# Stepwise editing of a nanobody designed against Streptomyces hemopexin

Target, *Streptomyces* hemopexin (possibly a single domain): MTTQDFTHDIDTILCVGNGYWIFKGDKCLKTNMAGDKLMVDEIDITASGAWPALAGTRFARDLDGIAFSNESGYYWFLKAGSCIATSGDGNQIVSSERKIAGGGGWPALDR

Starting nanobody, numbered sequentially rather than by an antibody scheme: QVQLQESGGGLVQAGGSLRLSCAASGTILSLYDVGWYRQAPGKEREFVATIYFQGFTDYADSVKGRFTISRDNAKNTVYLQMNSLKPEDTAVYYCAVANVLSGEILYWGQGTQVTVSS

Predicted complex (target, then binder):
Amino acid sequence: MTTQDFTHDIDTILCVGNGYWIFKGDKCLKTNMAGDKLMVDEIDITASGAWPALAGTRFARDLDGIAFSNESGYYWFLKAGSCIATSGDGNQIVSSERKIAGGGGWPALDR
Amino acid sequence: QVQLQESGGGLVQAGGSLRLSCAASGTILSLYDVGWYRQAPGKEREFVATIYFQGFTDYADSVKGRFTISRDNAKNTVYLQMNSLKPEDTAVYYCAVANVLSGEILYWGQGTQVTVSS
């Protein structure tokens, strides 16, 4: 596995119920809440144990943001004015790519 | 259909040891984070130990240095080795399987009783 330098230029992070996912390039890793232990060492964003459903999409790398919806159990990925959603296990696309503004992705931002 | 079966509980004198097993059917444990929780009468269920997807481990402060969690992927089984047992370790111990992404517990076992006599 190729080691990415996560000490600078991190693309985005996500707080979940038991820790933080950290994203850079096409890679991610997960730490505990205290930030002093790895739960998942560096893997591809699209690897088993992460979000395989993003394979072949532009969201497989260089993410601008990510959110987890406790209400739906879905993950939302943001990149370059667009968003996409996966199931809670990361294996299925549950909302195909759409524009954040004007395309139904985030209607409050349509101003 | 996923089933988790704990075993290895029982009655033991303080200072003694037990090894708990959690065997799974209907799923592959190496795809998940797998943990042990315990619940004493009249108390809330509490975290004991976890082994993460890639093999890293974590423990509650009250059991660090005494308990060791491990996984045998060939047997699809997770173990909890409990040494230097104390009366306050008395509880029903539950195996739990969690989603790696969110930490949400997906499946619970039925539990195994551990009783530590003074």

All structures and outcomes described here were computed predictions, not experimental measurements.

## Round 1: T57V

T57V, in CDR2, was predicted to leave binding essentially unchanged, and the starting design remained the running best. Neither threonine nor the similarly shaped valine held a stable contact with the target, so exchanging a hydroxyl for a methyl group probably had little to disturb.

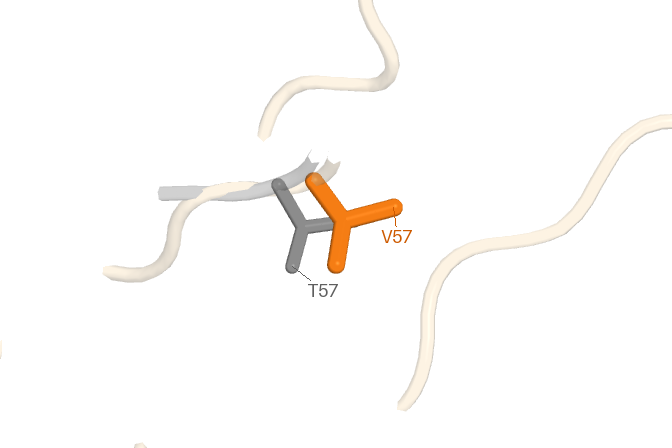
T57V has no target residue near enough to draw; close-ups show the old side chain in gray, the new one in orange and target residues in blue. Dashes in these pictures mark polar contacts in a single prediction; some don't hold up in repeat predictions, and the text doesn't count them.

## Round 2: D58S

The CDR2 edit D58S was expected neither to help nor to hurt, and was not kept. Asp58 had formed a salt bridge with target Lys37, which the shorter, neutral serine only grazed. The charge pair apparently contributed little, as is common when water competes for both partners.

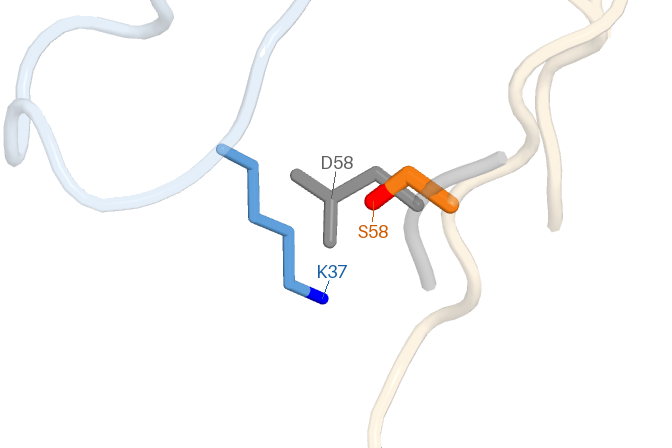
D58S is shown beside target Lys37.

## Round 3: L101K

Predicted binding stayed about level with L101K, in CDR3, so leucine was retained. Leu101 had nestled among target Trp21, Ala50, Trp51, Tyr75 and Asp89, with its backbone hydrogen-bonded to Trp21. Lysine kept most of this and added hydrogen bonds to target Lys30 and the backbones of Ala50 and Asp89, while binder Ser102 moved its backbone pairing from target Gly17 to Asn18. Lysine's long aliphatic stem may have substituted for leucine, with the new bonds merely offsetting the cost of sheltering a charge.

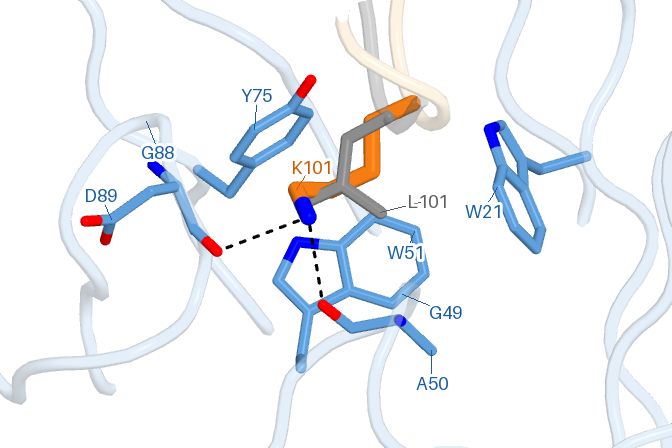
L101K is shown with target residues including Trp21, Ala50, Trp51, Tyr75 and Asp89.

## Round 4: F56L

F56L, in CDR2, was predicted to improve binding and gave a new running best. Phe56 had lain against target Leu38, Met39 and Asp41, whereas leucine rested on Leu38 alone. The contacts did not explain the gain, although a smaller hydrophobic side chain may have fitted this target loop more easily than a rigid ring.

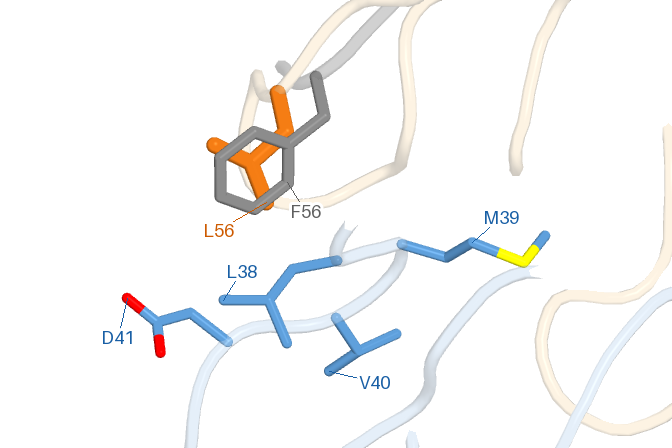
F56L appears beside target Leu38, Met39, Val40 and Asp41.

## Round 5: V100E and L101V

Together, the CDR3 edits V100E and L101V were predicted to impair binding severely, and both were discarded. The backbone of Val100 had bonded to target Lys30, and Leu101 had occupied the aromatic pocket formed by target Trp21, Trp51 and Tyr75. The variant could not be placed reliably on the target. Glutamate may have been repelled by target Asp89, or valine may have underfilled the pocket, but their effects could not be separated.

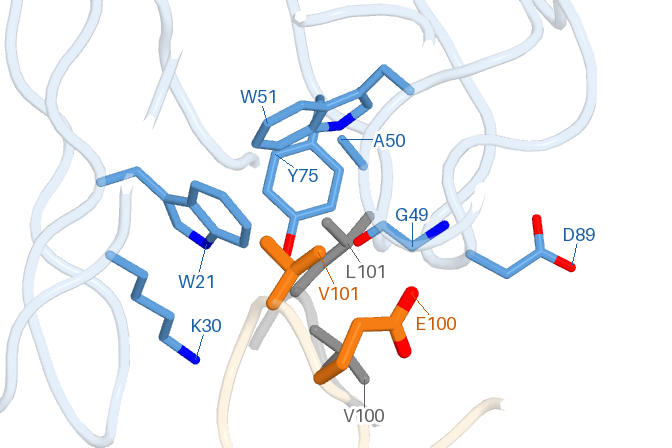
V100E and L101V are laid onto the earlier design's pose, near target Trp21, Lys30, Trp51, Tyr75 and Asp89.

## Round 6: V100S and L101I

At the same positions, V100S and L101I were expected to help, and both joined Leu56 in the running best. Ser100 exchanged valine's backbone bond to target Lys30 for close contact with target Gly49 and a hydrogen bond to its backbone. Ile101 stayed against target Ala50, Trp51, Tyr75 and Asp89, and its backbone bonded to both Trp21 and Lys30.

Binder Phe53 took over the packing against target Trp21, and both it and binder Gln54 reached target Ile43. Framework Lys64 also no longer sat near the like-charged target Lys37. These changes suggested a better seating of the whole nanobody, for which neither edit could be credited alone.

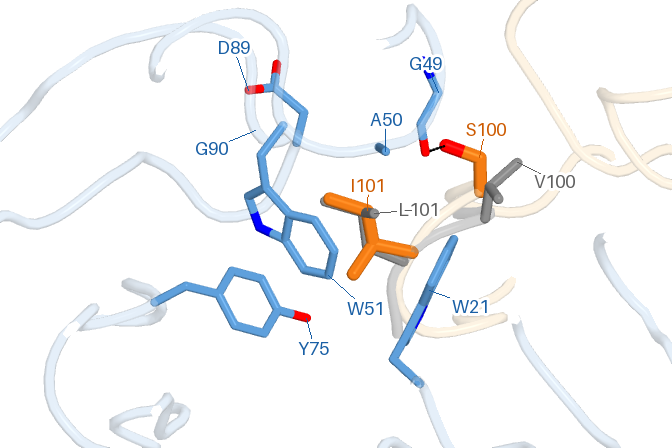
V100S and L101I are shown with target Trp21, Gly49, Ala50, Trp51, Tyr75 and Asp89.

## Round 7: Q54L

The CDR2 edit Q54L was predicted to impair binding and was dropped. Gln54 had touched target Val40, Asp41 and Ile43 and hydrogen-bonded to the Asp41 backbone; leucine kept only Ile43. A side chain that retained glutamine's bulk without its polarity may have been poorly suited to this partly polar surface.

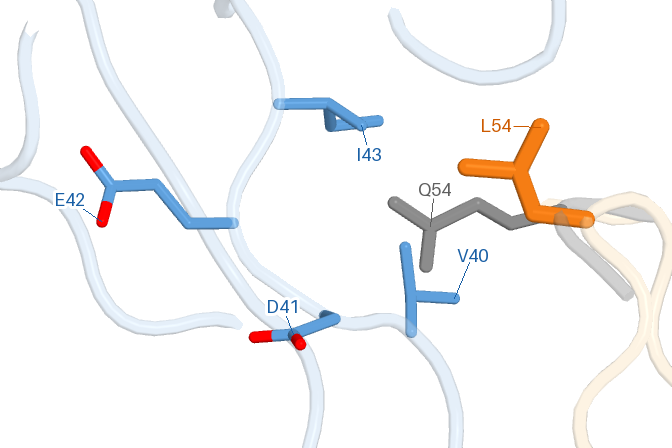
Q54L appears beside target Val40, Asp41, Glu42 and Ile43.

## Round 8: S100R

S100R, in CDR3, was expected to hurt, so serine stayed. Arginine preserved the contacts with target Gly49 and added hydrogen bonds to target Lys30 and the backbones of Ala50 and Asp89. However, binder Phe53 lost target Trp21 and Ile43, and binder Gln54 also lost Ile43. The long side chain plausibly gained its local bonds at the expense of more valuable CDR2 packing.

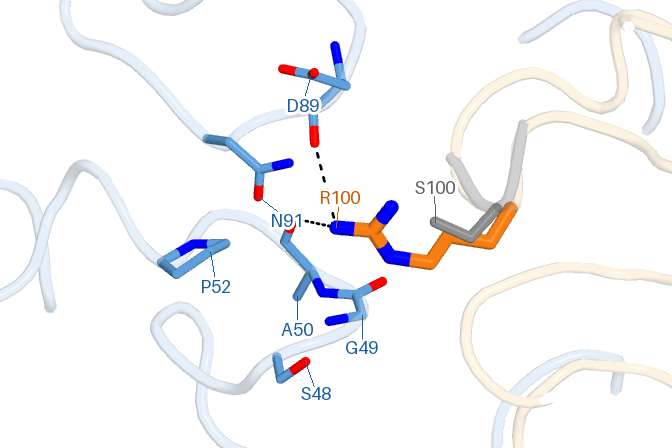
S100R is shown with target residues including Ser48, Gly49, Ala50 and Asp89.

## Round 9: F53L and L56F

Combining F53L and L56F in CDR2 was predicted to impair binding greatly, and the running best stood. Phe53 had spanned target Trp21, Val40, Ile43 and Gly49, while Leu56 by now covered target Leu38, Met39 and Val40. No dependable arrangement emerged for the variant. Phenylalanine had already been the poorer choice at binder position 56 in round 4, and losing the broad ring at position 53 may have compounded the cost.

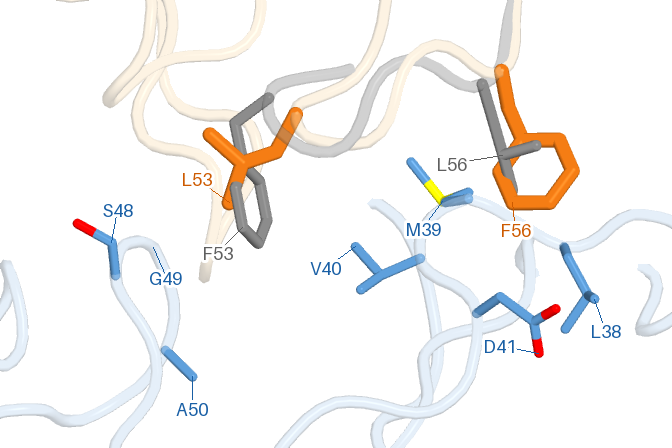
F53L and L56F are shown with target Leu38 to Asp41 and Ser48 to Ala50.

## Round 10: L56I and I101L

L56I in CDR2 and I101L in CDR3 were jointly expected to hurt, and neither was adopted. Ile56 kept target Leu38 and Val40 but traded Met39 for Asp41. Leu101 again leaned on target Trp21, and the backbone bond to target Lys30 passed to binder Ser100. Packing was lost between binder Phe53, Gln54 and Ser100 and target Trp21, Ile43 and Gly49, respectively. Since both edits exchanged isomers, the position of side-chain branching appeared to matter at one or both sites.

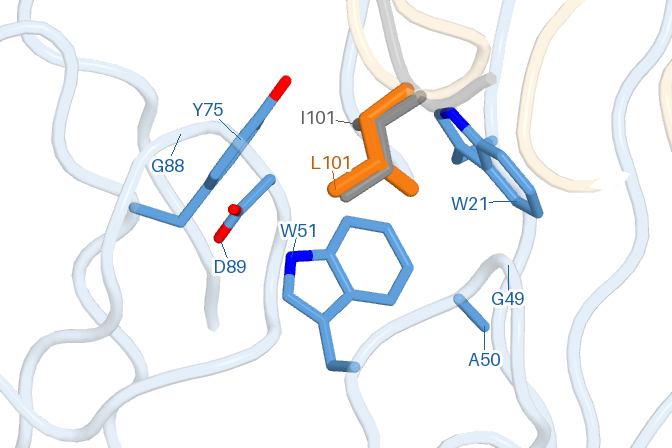
I101L is shown with target residues including Trp21, Ala50, Trp51, Tyr75 and Asp89.

## Round 11: L31V

In CDR1, L31V made no appreciable difference to predicted binding and was set aside. Leucine had only brushed target Ser48, and valine brushed Ser48 and Gly49, while binder Ser100 gained a backbone bond to target Lys30. Neither hydrophobic side chain seemed to gain much from this polar edge of the site.

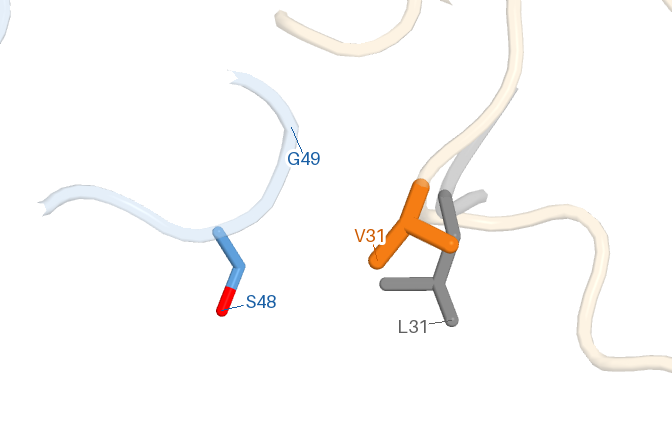
L31V appears beside target Ser48 and Gly49.

## Round 12: N99G and G103E

The CDR3 pair N99G and G103E was expected to hurt badly and was rejected. Asn99 had hydrogen-bonded to the backbone of target Gly88, and Gly103 had lain just within reach of target Asn18 and Lys30. Without a trustworthy model of the variant complex, the cause remained uncertain. Glycine permits unusual backbone angles, so introducing it at one position and removing it from another may have reshaped the loop.

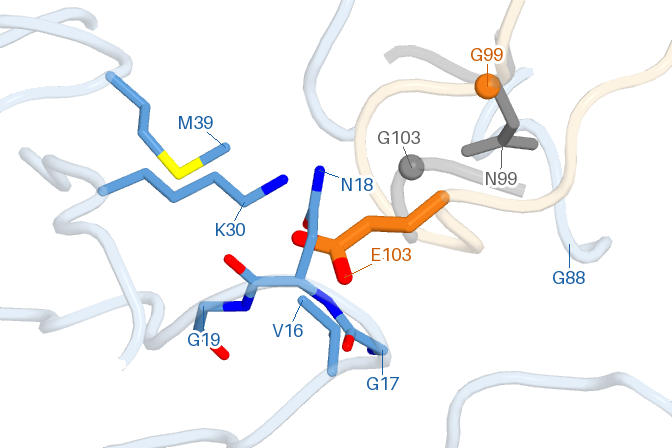
N99G and G103E are laid onto the earlier design's pose, near target Gly17, Asn18, Lys30 and Gly88.

## Round 13: L31T and Q54A

L31T in CDR1 with Q54A in CDR2 was predicted to improve binding, and the variant became the running best. Thr31 settled against target Ser48, which leucine had only skimmed, and binder Phe53 also reached Ser48. Ala54 gave up glutamine's hydrogen bond to target Asp41 and retained only glancing contact with Val40 and Ile43. Target Lys37 lost a bond to the backbone of binder Thr57 and again lay near binder Lys64.

The small, polar threonine may have suited target Ser48, and alanine may have avoided the nonpolar bulk of leucine at position 54. Whichever edit mattered more, glutamine's hydrogen bond was dispensable in this setting.

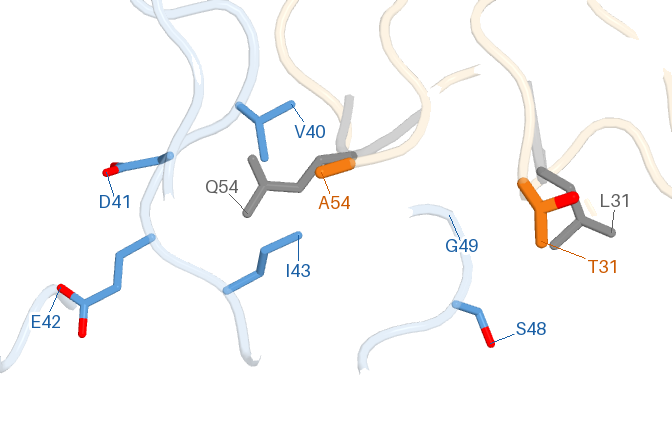
L31T and Q54A are shown with target Val40 to Ile43, Ser48 and Gly49.

## Round 14: Y52V

Y52V, in CDR2, was predicted to impair binding sharply, and tyrosine was retained. Both side chains rested on target Met39, and the only loss elsewhere was the packing of binder Thr31 against target Ser48. These contacts hardly accounted for so large an effect. The aromatic ring may have covered the methionine more fully or supported the neighbouring binder loops.

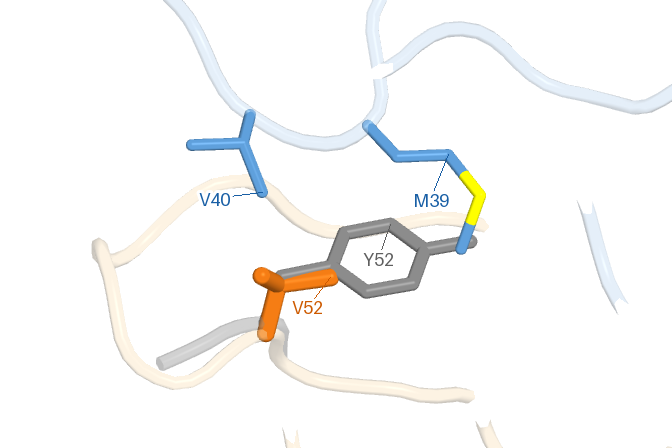
Y52V appears beside target Met39 and Val40.

## Round 15: A98S

No real change in binding was expected from A98S, in CDR3, and it was not carried forward. Neither residue engaged the target consistently, which probably explained why the added hydroxyl was tolerated. Binder Ser100 gained a backbone bond to target Lys30, as in round 11, again without evident benefit.

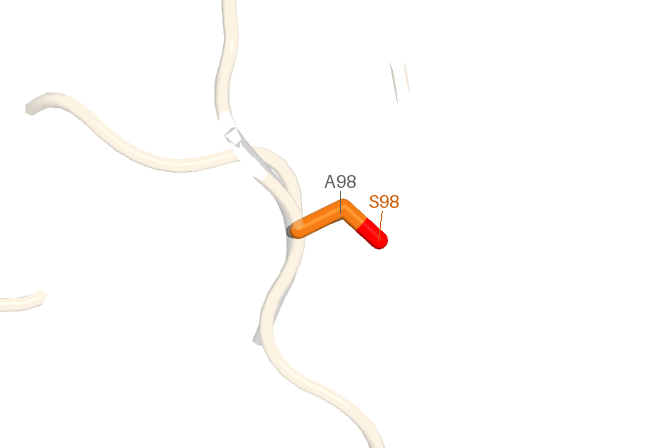
A98S is shown with no target residue close enough to draw.

## Round 16: N99S and S102N

The CDR3 edits N99S and S102N left predicted binding much as it was, and the running best was unchanged. Ser99 lost the hydrogen bond to target Gly88, while Asn102 exchanged backbone pairing with target Gly17 and Asn18 for contact with Val16. Binder Ile101 lost target Ala50, and binder Ser100 gained the bond to target Lys30. Either the gains balanced the losses or the lost interactions had been worth little.

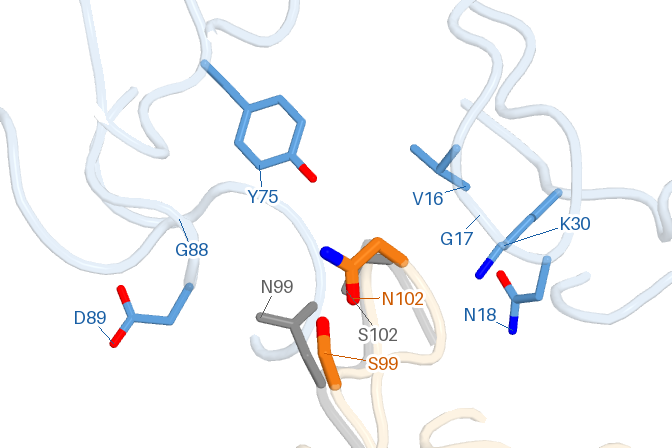
N99S and S102N are shown with target residues including Val16, Gly17, Asn18, Lys30 and Gly88.

## Round 17: T31L and N99S

Pairing T31L in CDR1 with N99S in CDR3 was expected to hurt, and neither was kept. Leu31 maintained contact with target Ser48, whereas Ser99 again lacked the bond to target Gly88. Because N99S had been tolerated in round 16, the result hinted at a preference for threonine at binder position 31, perhaps for its polarity. Neither edit was tested alone, however.

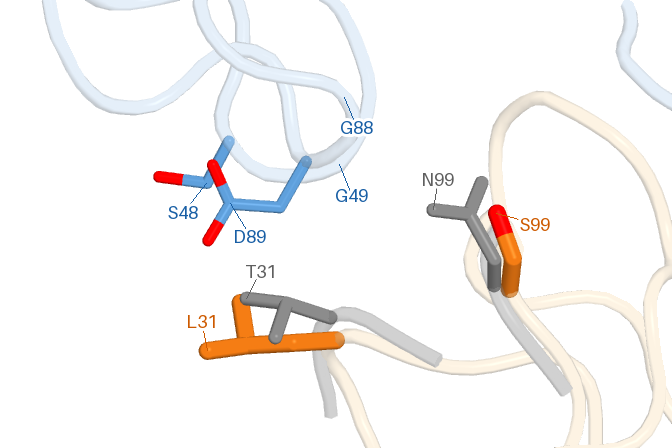
T31L and N99S are shown with target Ser48, Gly49, Gly88 and Asp89.

## The design carrying L31T, Q54A, F56L, V100S and L101I

The overall best design came from round 13. It was predicted to bind far better than the starting nanobody, and its interface was modelled with confidence.

Final sequence: QVQLQESGGGLVQAGGSLRLSCAASGTILSTYDVGWYRQAPGKEREFVATIYFAGLTDYADSVKGRFTISRDNAKNTVYLQMNSLKPEDTAVYYCAVANSISGEILYWGQGTQVTVSS

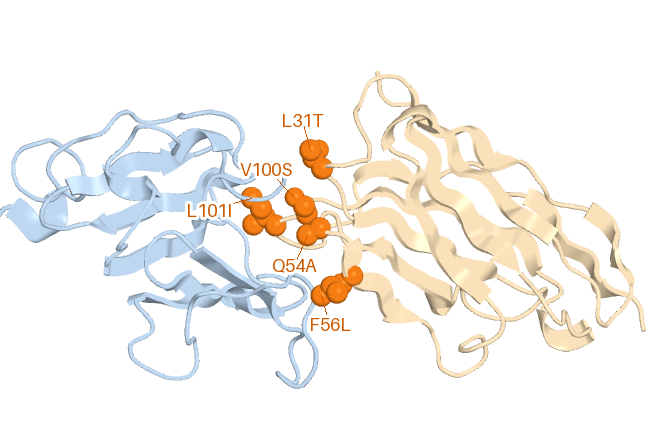
The whole final complex is shown with the target in pale blue, the binder in pale orange and the side chains that differ from the start as orange spheres.

## What the predictions favored against this target

The modelled interface rested on hydrophobic packing by CDR2 and CDR3. In CDR2, the predictions favored aromatic Tyr52 on target Met39, aromatic Phe53 across target Trp21, Val40, Ile43, Ser48 and Gly49, and aliphatic Leu56 along target Leu38 to Val40. In CDR3, they favored Ile101 against target Ala50, Trp51, Tyr75 and Asp89, paired with a small, polar Ser100 at target Gly49. Small residues at binder positions 31 and 54, threonine and alanine, were likewise favored as a pair. Binder Asp58, Asn99 and Ser102 supplied polar contacts that appeared more negotiable.

The predictions argued against valine at binder position 52, leucine at 54 and arginine at 100. They also strongly disfavored the combinations V100E with L101V, F53L with L56F, and N99G with G103E. Overall, side-chain size and shape seemed a better guide to predicted binding than additional hydrogen bonds.